Scientist: The target is the Beta-mannosidase Ig-fold domain-containing protein from Novipirellula artificiosorum.

Target sequence: MDVHHRPTLKVMFVEDGIQISTDNFARQVTLEVPGGSGTVFEDNYFDLVPGTSRTIRLIHATKGNTVRVSAVSAEPVEVEIP

Starting nanobody, with both chains numbered sequentially: DVQLVESGGGLVHPGGSLRLSCAASGRTFSYYEMGWFRQAPGKDREFVAAIGQFSGRTYYADSVQGRFTISRDNDKNSVYLQMNSLKPEDTAVYYCAARRFVAPRFRADDFDYWGRGTQVTVSS

The two are predicted to dock like this:
Amino acid sequence: MDVHHRPTLKVMFVEDGIQISTDNFARQVTLEVPGGSGTVFEDNYFDLVPGTSRTIRLIHATKGNTVRVSAVSAEPVEVEIP
Amino acid sequence: DVQLVESGGGLVHPGGSLRLSCAASGRTFSYYEMGWFRQAPGKDREFVAAIGQFSGRTYYADSVQGRFTISRDNDKNSVYLQMNSLKPEDTAVYYCAARRFVAPRFRADDFDYWGRGTQVTVSS
């Protein structure tokens, strides 16, 4: 019986933005700044397959704010904006 | 790309305290999520505490919550583990570890850089 494993997101800041990868199919990857306004993500609400990554640029990012990255059935990951 | 060196281990009586330090070398220390793991003889490494990138949220294993405090000093490229109310069960080699990415869990396999370890012995 084939059982779908929950995806585990890996997130890091790189020079160009937030790089996101996954060890299993991640549906509807979502980026947000809790309580923040004015921050715009280059892309959002996308699917991510294992073996690939996406780098998402941030516009109007405020140093010290937190980006929360989540997906369906995945535990969210929080990263601080440098 | 980062080298880690632990210090501050030693022998202490139950109920005592120790402060571990981890000095990091290399660039961009503040971009690393840092952790402490420990390994008792014959056992696997187990998670103790972690601190996130930059100003860093802290995380603790249930067995040390309330007794241990992790902190970081990005100007000195250092991470600290204050260990209070030590128990014989805390006896282990303590390792500093680093990873460039953030993930929901603190598995040893997810950390790329490791120190050589420092021995902590809690004994009567």

No binding has been measured here; the structures and every outcome we discuss are computed predictions. The starting nanobody is the current lead, and the first step is P104→L, in CDR3. Would that variant be preferred over the current lead for engaging the target, as predicted?

Colleague: In the lead, the binder's P104 sits against the target's T8, E75 and V77. The prediction says no: the current lead is the better binder, and it stays. L104 keeps E75 and V77 but loses T8. Nearby, R105 swaps its salt bridge with the target's E75 for one with D23 and comes close to K10, which is also positive. That crowding of like charges may be part of the cost.

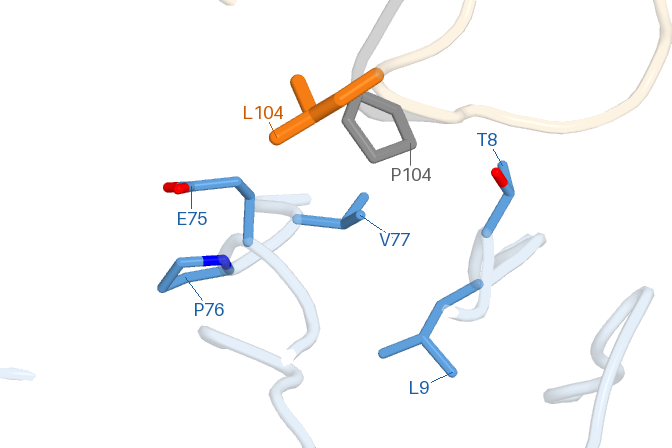
Close-up of P104→L, with the old side chain in gray, the new one in orange, and the target's T8, L9, E75, P76 and V77 in blue. These views use one predicted model apiece and draw its polar contacts as dashes; the text counts only contacts that most of the models share.

Scientist: The next step pairs S55→R in CDR2 with V102→I in CDR3. Does the pair sacrifice predicted binding strength?

Colleague: S55 hydrogen-bonds to the target's E80 through both its backbone and its side chain. V102 pairs backbone to backbone with V11 and packs against V77 and V79. Yes, some predicted strength is sacrificed, so the lead is unchanged. I102 keeps all of V102's contacts, while R55 only grazes G64 and E80. Losing the E80 hydrogen bonds is a plausible reason, but the two substitutions came together and their effects can't be separated.

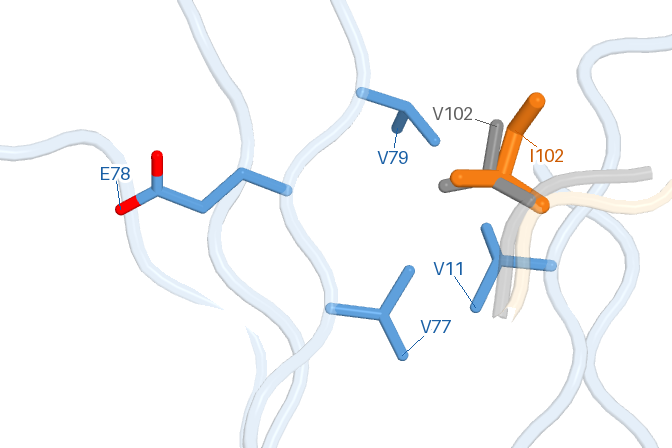
Close-up of V102→I beside the target's V11, V77, E78 and V79.

Scientist: Now F54→L in CDR2. Is it predicted to be a poorer binder than the current lead?

Colleague: F54 packs against the target's E80 and P82. Yes, it is predicted to be a poorer binder, and it is not carried forward. L54 loses P82 but still packs on E80, and its backbone gains a hydrogen bond there. With one contact lost and another gained, the contacts don't clearly explain the result.

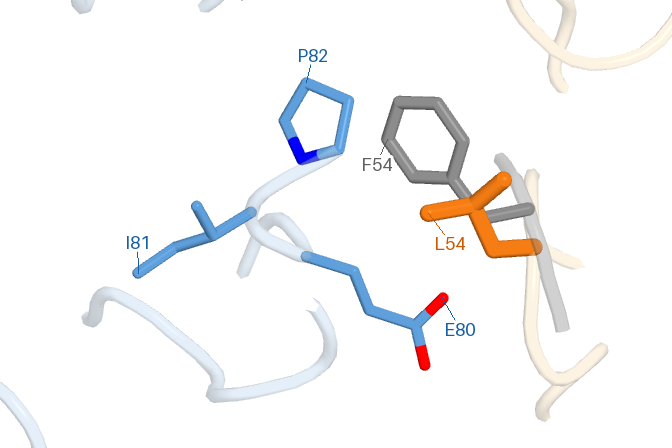
Close-up of F54→L beside the target's E80, I81 and P82.

Scientist: F101→G and V102→I come next, both in CDR3. What is the expected binding outcome relative to the current lead?

Colleague: F101 packs on the target's K10, and V102 has the V11, V77 and V79 contacts described before. The outcome is likely impaired, and by a large margin, so the lead stays. The model doesn't settle on a reliable placement for either new residue, which leaves no contacts to compare. Glycine has no side chain to cover K10, which may contribute, but this step can't divide the loss between the two positions.

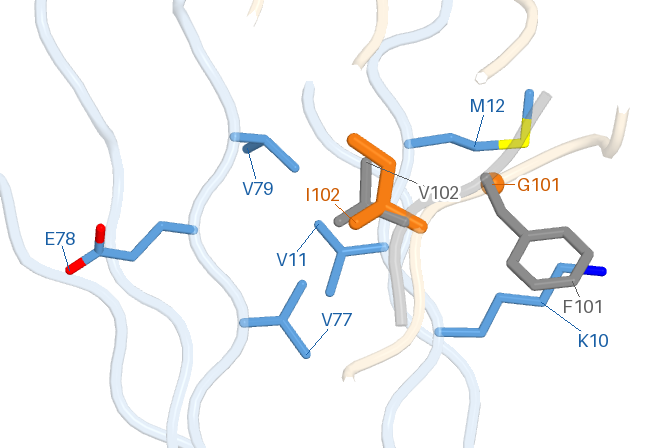
Close-up of F101→G and V102→I beside the target's K10, V11, M12, V77, E78 and V79.

Scientist: Next is R100→F, again in CDR3. Does it show enhanced predicted affinity over the current lead?

Colleague: R100 packs on the target's M12, and its side chain hydrogen-bonds to the backbone of F13. No, predicted affinity is strongly diminished, and the lead stays. The placement of F100 is too uncertain to read contacts from. A likely reason is that phenylalanine, though large, has no polar group with which to replace the hydrogen bond to F13.

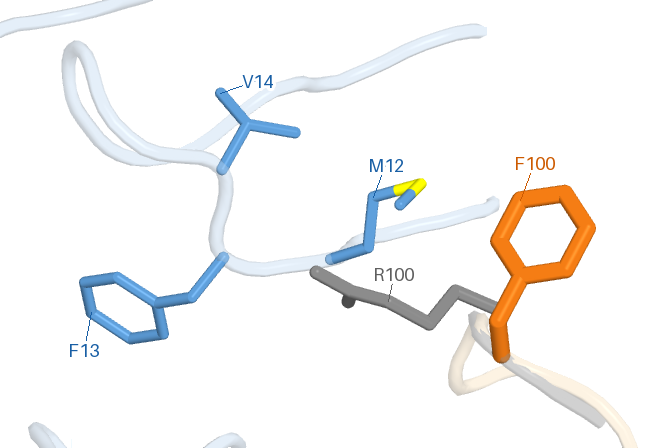
Close-up of R100→F beside the target's M12, F13 and V14.

Scientist: What if R100→F is combined with R105→Y? Would that variant be preferred over the current lead, as predicted?

Colleague: R100 has the M12 and F13 contacts just described, and R105 forms a salt bridge with the target's E75. No, the current lead is predicted to bind far better and is retained. Neither new side chain has a trustworthy position. Tyrosine carries no positive charge to pair with E75, but R100→F was already costly alone, so this step says little about position 105.

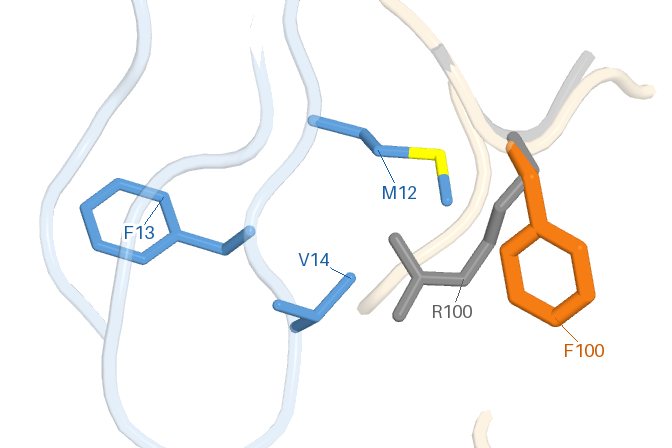
Close-up of R100→F, from the pair with R105→Y, beside the target's M12, F13 and V14.

Scientist: Over to CDR1, with Y31→F. Does this substitution sacrifice predicted binding strength?

Colleague: Y31 packs on the target's P82. Yes, predicted strength is sacrificed, though less drastically than in the previous step, and Y31 is kept. F31 holds no stable contact with the target. The two side chains differ only by a hydroxyl group, so that group seems to matter, but the contacts don't show how.

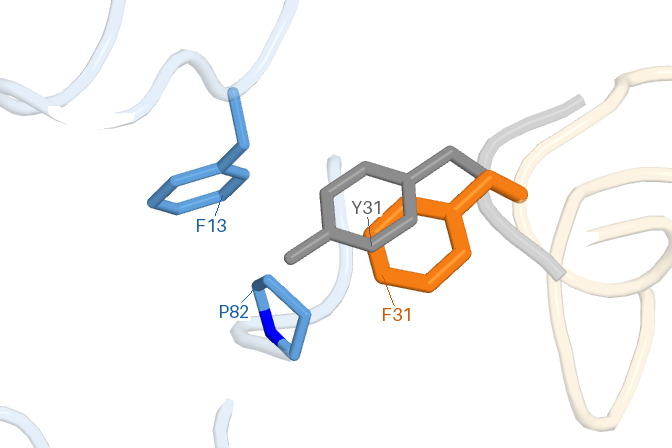
Close-up of Y31→F beside the target's F13 and P82.

Scientist: The next step joins F54→A in CDR2 with A103→V in CDR3. Is this variant predicted to be a poorer binder than the current lead?

Colleague: F54 packs on the target's E80 and P82, while A103 makes only slight contact with L9, K10 and V77. No, it is predicted to be a much better binder, and it becomes the current lead. A54 still packs on E80 and adds a backbone hydrogen bond to it. V103 now packs on T8 and K10, which fits its larger nonpolar side chain. Around them, Y31 gains V14, and Q53 hydrogen-bonds to E80 through its backbone and, through its side chain, to E80's backbone. There are losses too: S55's side-chain hydrogen bond to E80, P104's contact with T8 and R105's salt bridge with E75. Neither substitution can be given the credit alone.

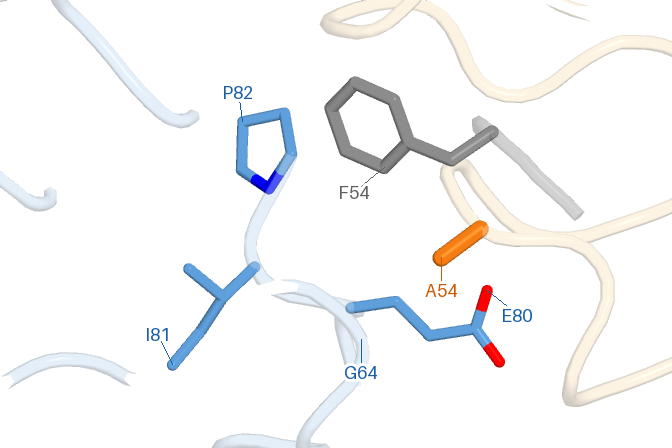
Close-up of F54→A beside the target's G64, E80, I81 and P82.

Scientist: Starting from that new lead, take Q53→I in CDR2 with F101→Q in CDR3. What is the expected binding outcome?

Colleague: Q53 has the two hydrogen bonds at E80 and packs there as well. F101 now packs on both K10 and M12 of the target. The outcome is likely impaired relative to the current lead, which stays. I53 keeps the backbone hydrogen bond and packs on P82, but loses the side-chain one. Q101 keeps K10 and loses M12. Isoleucine can't form a side-chain hydrogen bond, and glutamine lacks an aromatic face; either could contribute, and the step doesn't say which matters more.

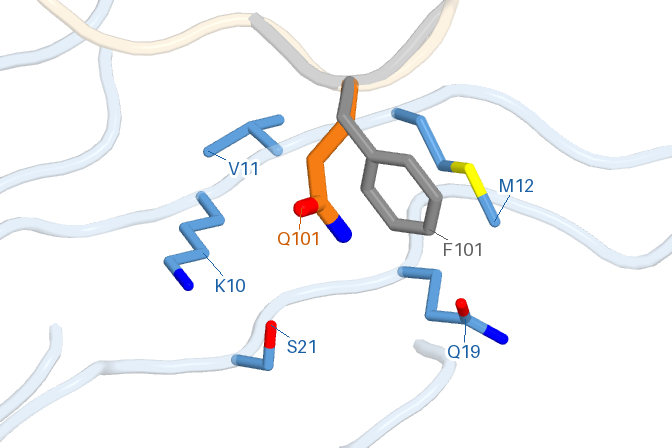
Close-up of F101→Q beside the target's K10, V11, M12, Q19 and S21.

Scientist: G52→A is a small change in CDR2. Does it show enhanced predicted affinity over the current lead?

Colleague: G52 makes only slight contact with the target's E80. No, predicted affinity is comparable, and the lead is not replaced. A52 packs on E80, but the neighboring Q53 loses its backbone hydrogen bond to the same residue. The gain and the loss may roughly cancel.

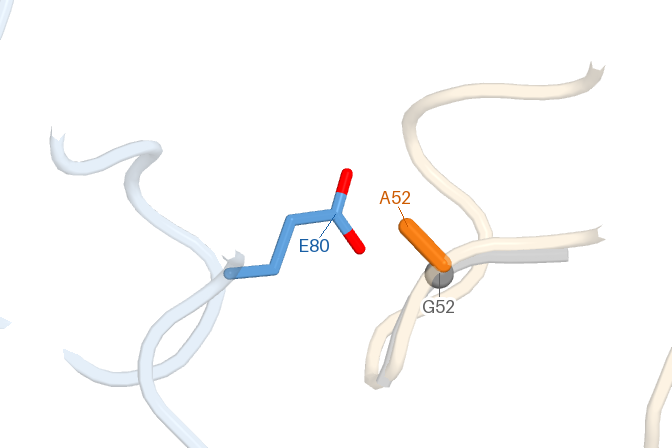
Close-up of G52→A beside the target's E80.

Scientist: Now G52→S together with R100→E in CDR3. Would this variant be preferred over the current lead, as predicted?

Colleague: G52 lies lightly against E80, and R100 packs on M12 and hydrogen-bonds to F13's backbone. No, the current lead is predicted to be far better and is kept. S52 actually gains a hydrogen bond to E80 and packs on it. E100 keeps M12 but loses the F13 hydrogen bond, and R57 no longer packs on E80. The reversed charge and lost hydrogen bond at position 100 are the likelier problem, though the pair doesn't prove it.

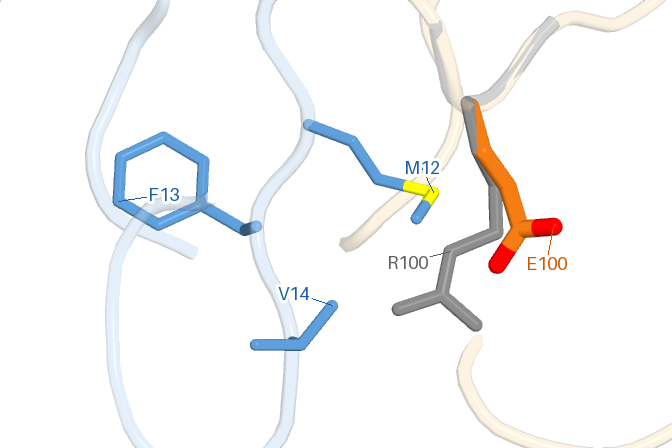
Close-up of R100→E beside the target's M12, F13 and V14.

Scientist: Next, Q53→E with R100→L. Does this pair sacrifice predicted binding strength?

Colleague: Q53 is bonded to E80 through backbone and side chain, and R100 has its usual M12 and F13 contacts. Yes, a great deal of predicted strength is sacrificed, and neither substitution is carried forward. E53 keeps its side-chain hydrogen bond to E80's backbone but loses the backbone one, and places a second negative charge near E80. L100 still packs on M12 but can't hydrogen-bond to F13. Both changes look unfavorable, and their shares remain unknown.

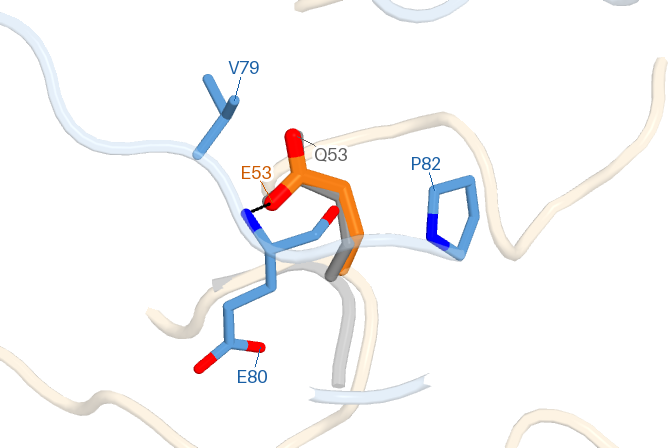
Close-up of Q53→E beside the target's V79, E80 and P82.

Scientist: Then G52→R, alone. Is it predicted to be a poorer binder than the current lead?

Colleague: Again, G52 barely meets E80. Yes, it is predicted to be a much poorer binder, so G52 stays. That is striking, because R52 forms a salt bridge with the target's E78, hydrogen-bonds to its backbone and packs on E78 and E80. S55 also regains a side-chain hydrogen bond to E80. But Q53 loses its side-chain hydrogen bond, A54 its packing on E80, and G56 its backbone hydrogen bond there. A side chain this large may disturb its neighbors more than its own contacts repay.

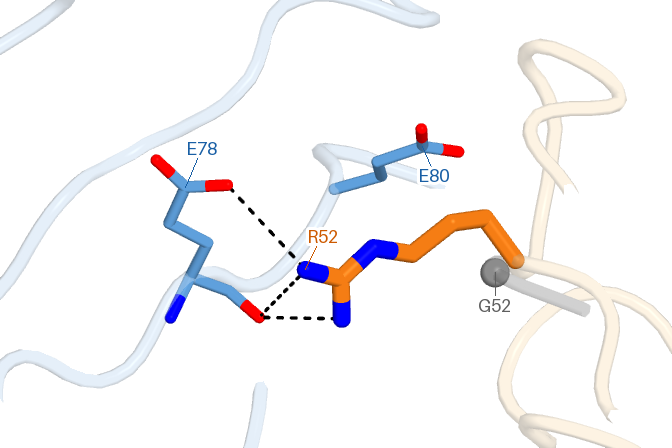
Close-up of G52→R beside the target's E78 and E80.

Scientist: Back to CDR1 for Y31→D. What is the expected binding outcome relative to the current lead?

Colleague: In this lead, Y31 packs on the target's F13, V14 and P82. The outcome is likely impaired, severely so, and the lead stands. D31 scarcely reaches P82, and R57 stops packing on E80. A short, charged side chain is a poor substitute for an aromatic ring against that largely nonpolar patch.

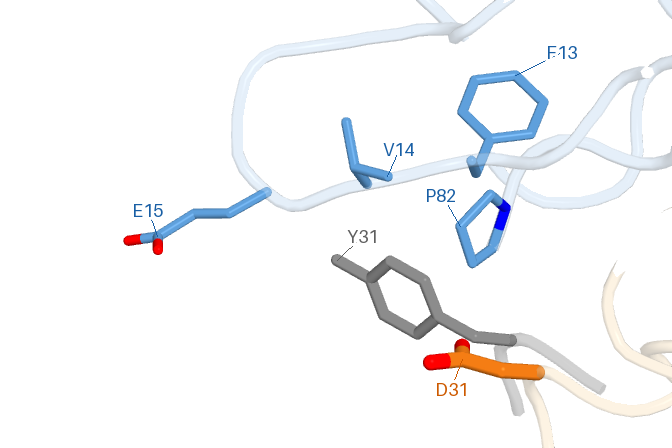
Close-up of Y31→D beside the target's F13, V14, E15 and P82.

Scientist: In CDR2, take S55→T and R57→P together. Does the variant show enhanced predicted affinity?

Colleague: S55 has a backbone hydrogen bond to E80. R57 forms a salt bridge with the target's E78, packs on E78 and E80, and has a backbone hydrogen bond to E80. No, predicted affinity is greatly diminished, and the current lead remains. T55 keeps its backbone bond and adds a side-chain one, while P57 retains only packing on E80. Proline has no charge to pair with E78, so position 57 is the likelier source of the loss, although the step doesn't isolate it.

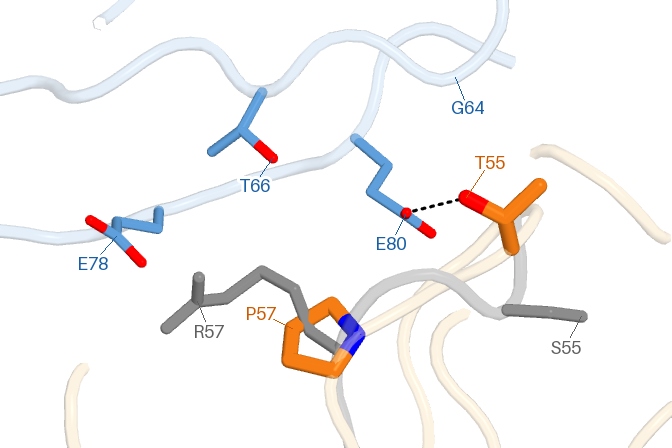
Close-up of S55→T and R57→P beside the target's G64, T66, E78 and E80.

Scientist: Position 104 again, this time P104→I. Would it be preferred over the current lead, as predicted?

Colleague: P104 now packs on the target's E75 and V77. No, the current lead is predicted to bind far better, and P104 is kept. I104 holds on to E75 but loses V77. One lost contact seems too little to account for so large a drop, so the contacts leave part of this unexplained.

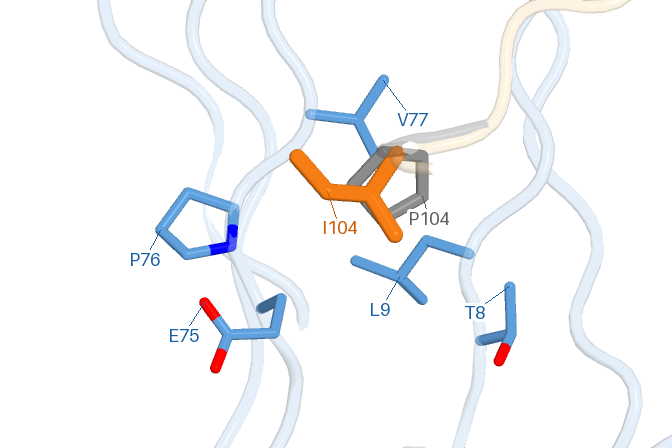
Close-up of P104→I beside the target's T8, L9, E75, P76 and V77.

Scientist: Next come S30→F and Y31→I, side by side in CDR1. Does the pair sacrifice predicted binding strength?

Colleague: S30 only brushes P82, while Y31 packs on F13, V14 and P82. Yes, much predicted strength is sacrificed, and the lead doesn't change. F30 touches P82 no more firmly than serine did, I31 has no lasting contact with the target, and R57 loses its packing on E78 and E80. Isoleucine lacks tyrosine's aromatic ring, which may explain the missing contact at 31, but the pair can't be split.

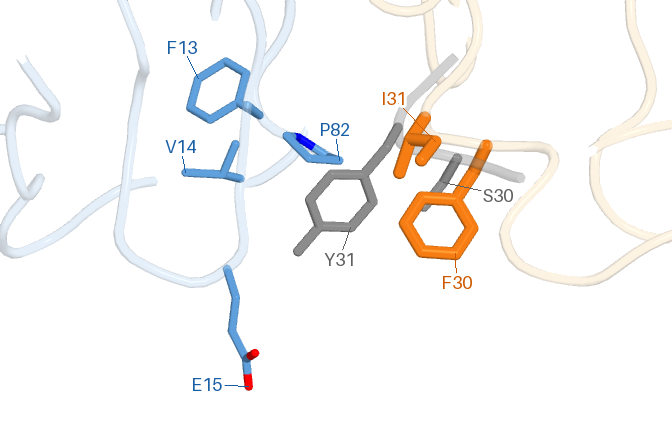
Close-up of S30→F and Y31→I beside the target's F13, V14, E15 and P82.

Scientist: And F101→W in CDR3? Is that variant predicted to be a poorer binder than the current lead?

Colleague: F101 packs on the target's K10 and M12. No, it is predicted to be a better binder, and it becomes the current lead. W101 keeps both contacts and also packs on V11, Q19 and S21. Tryptophan's larger aromatic surface probably lets it cover more of the target, and here the substitution stands alone, so the gain belongs to it.

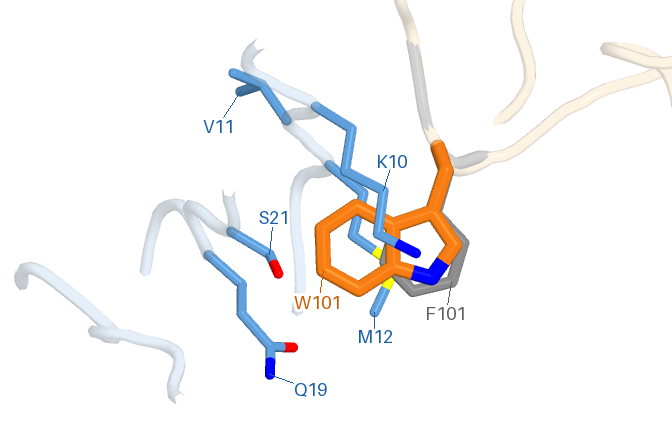
Close-up of F101→W beside the target's K10, V11, M12, Q19 and S21.

Scientist: So which design is best overall?

Colleague: This last one. It carries F54→A, A103→V and F101→W, and is predicted to bind far better than the starting nanobody.

Final sequence: DVQLVESGGGLVHPGGSLRLSCAASGRTFSYYEMGWFRQAPGKDREFVAAIGQASGRTYYADSVQGRFTISRDNDKNSVYLQMNSLKPEDTAVYYCAARRWVVPRFRADDFDYWGRGTQVTVSS

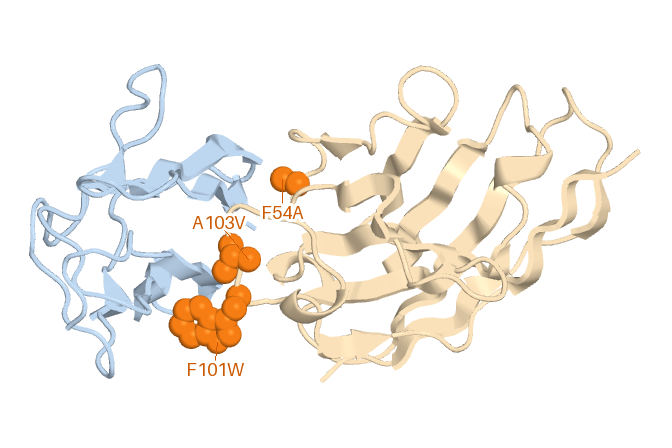
The whole final complex, with the target in pale blue, the binder in pale orange, and the side chains that differ from the start as orange spheres.

Scientist: What does this target want from a binder?

Colleague: In CDR3, the predictions favor arginine at 100, which packs on M12 and hydrogen-bonds to F13's backbone. Phenylalanine failed there alone, and glutamate and leucine failed in pairs. At 101 they favor a broad aromatic: tryptophan improved on phenylalanine, while glycine and glutamine appeared only in losing pairs. Proline suits 104 better than leucine or isoleucine. Valine at 102 is a sound choice, with isoleucine untested alone.

In CDR1, position 31 wants tyrosine against F13, V14 and P82. Even phenylalanine was predicted to be worse, so aromaticity alone isn't enough.

CDR2 works around the target's E78 and E80. Arginine at 57 pairs with E78, and glutamine at 53 and serine at 55 hydrogen-bond at E80, though replacements at these three were tried only in pairs. Position 52 should stay small: alanine was neutral and arginine very costly. Alanine at 54 and valine at 103 work well together, but their separate effects are unknown.

What to avoid is added negative charge near E80, bulk at 52, and the loss of R100's hydrogen bond. Nor should a new salt bridge be trusted by itself: R52 gained one and was still predicted to bind far worse.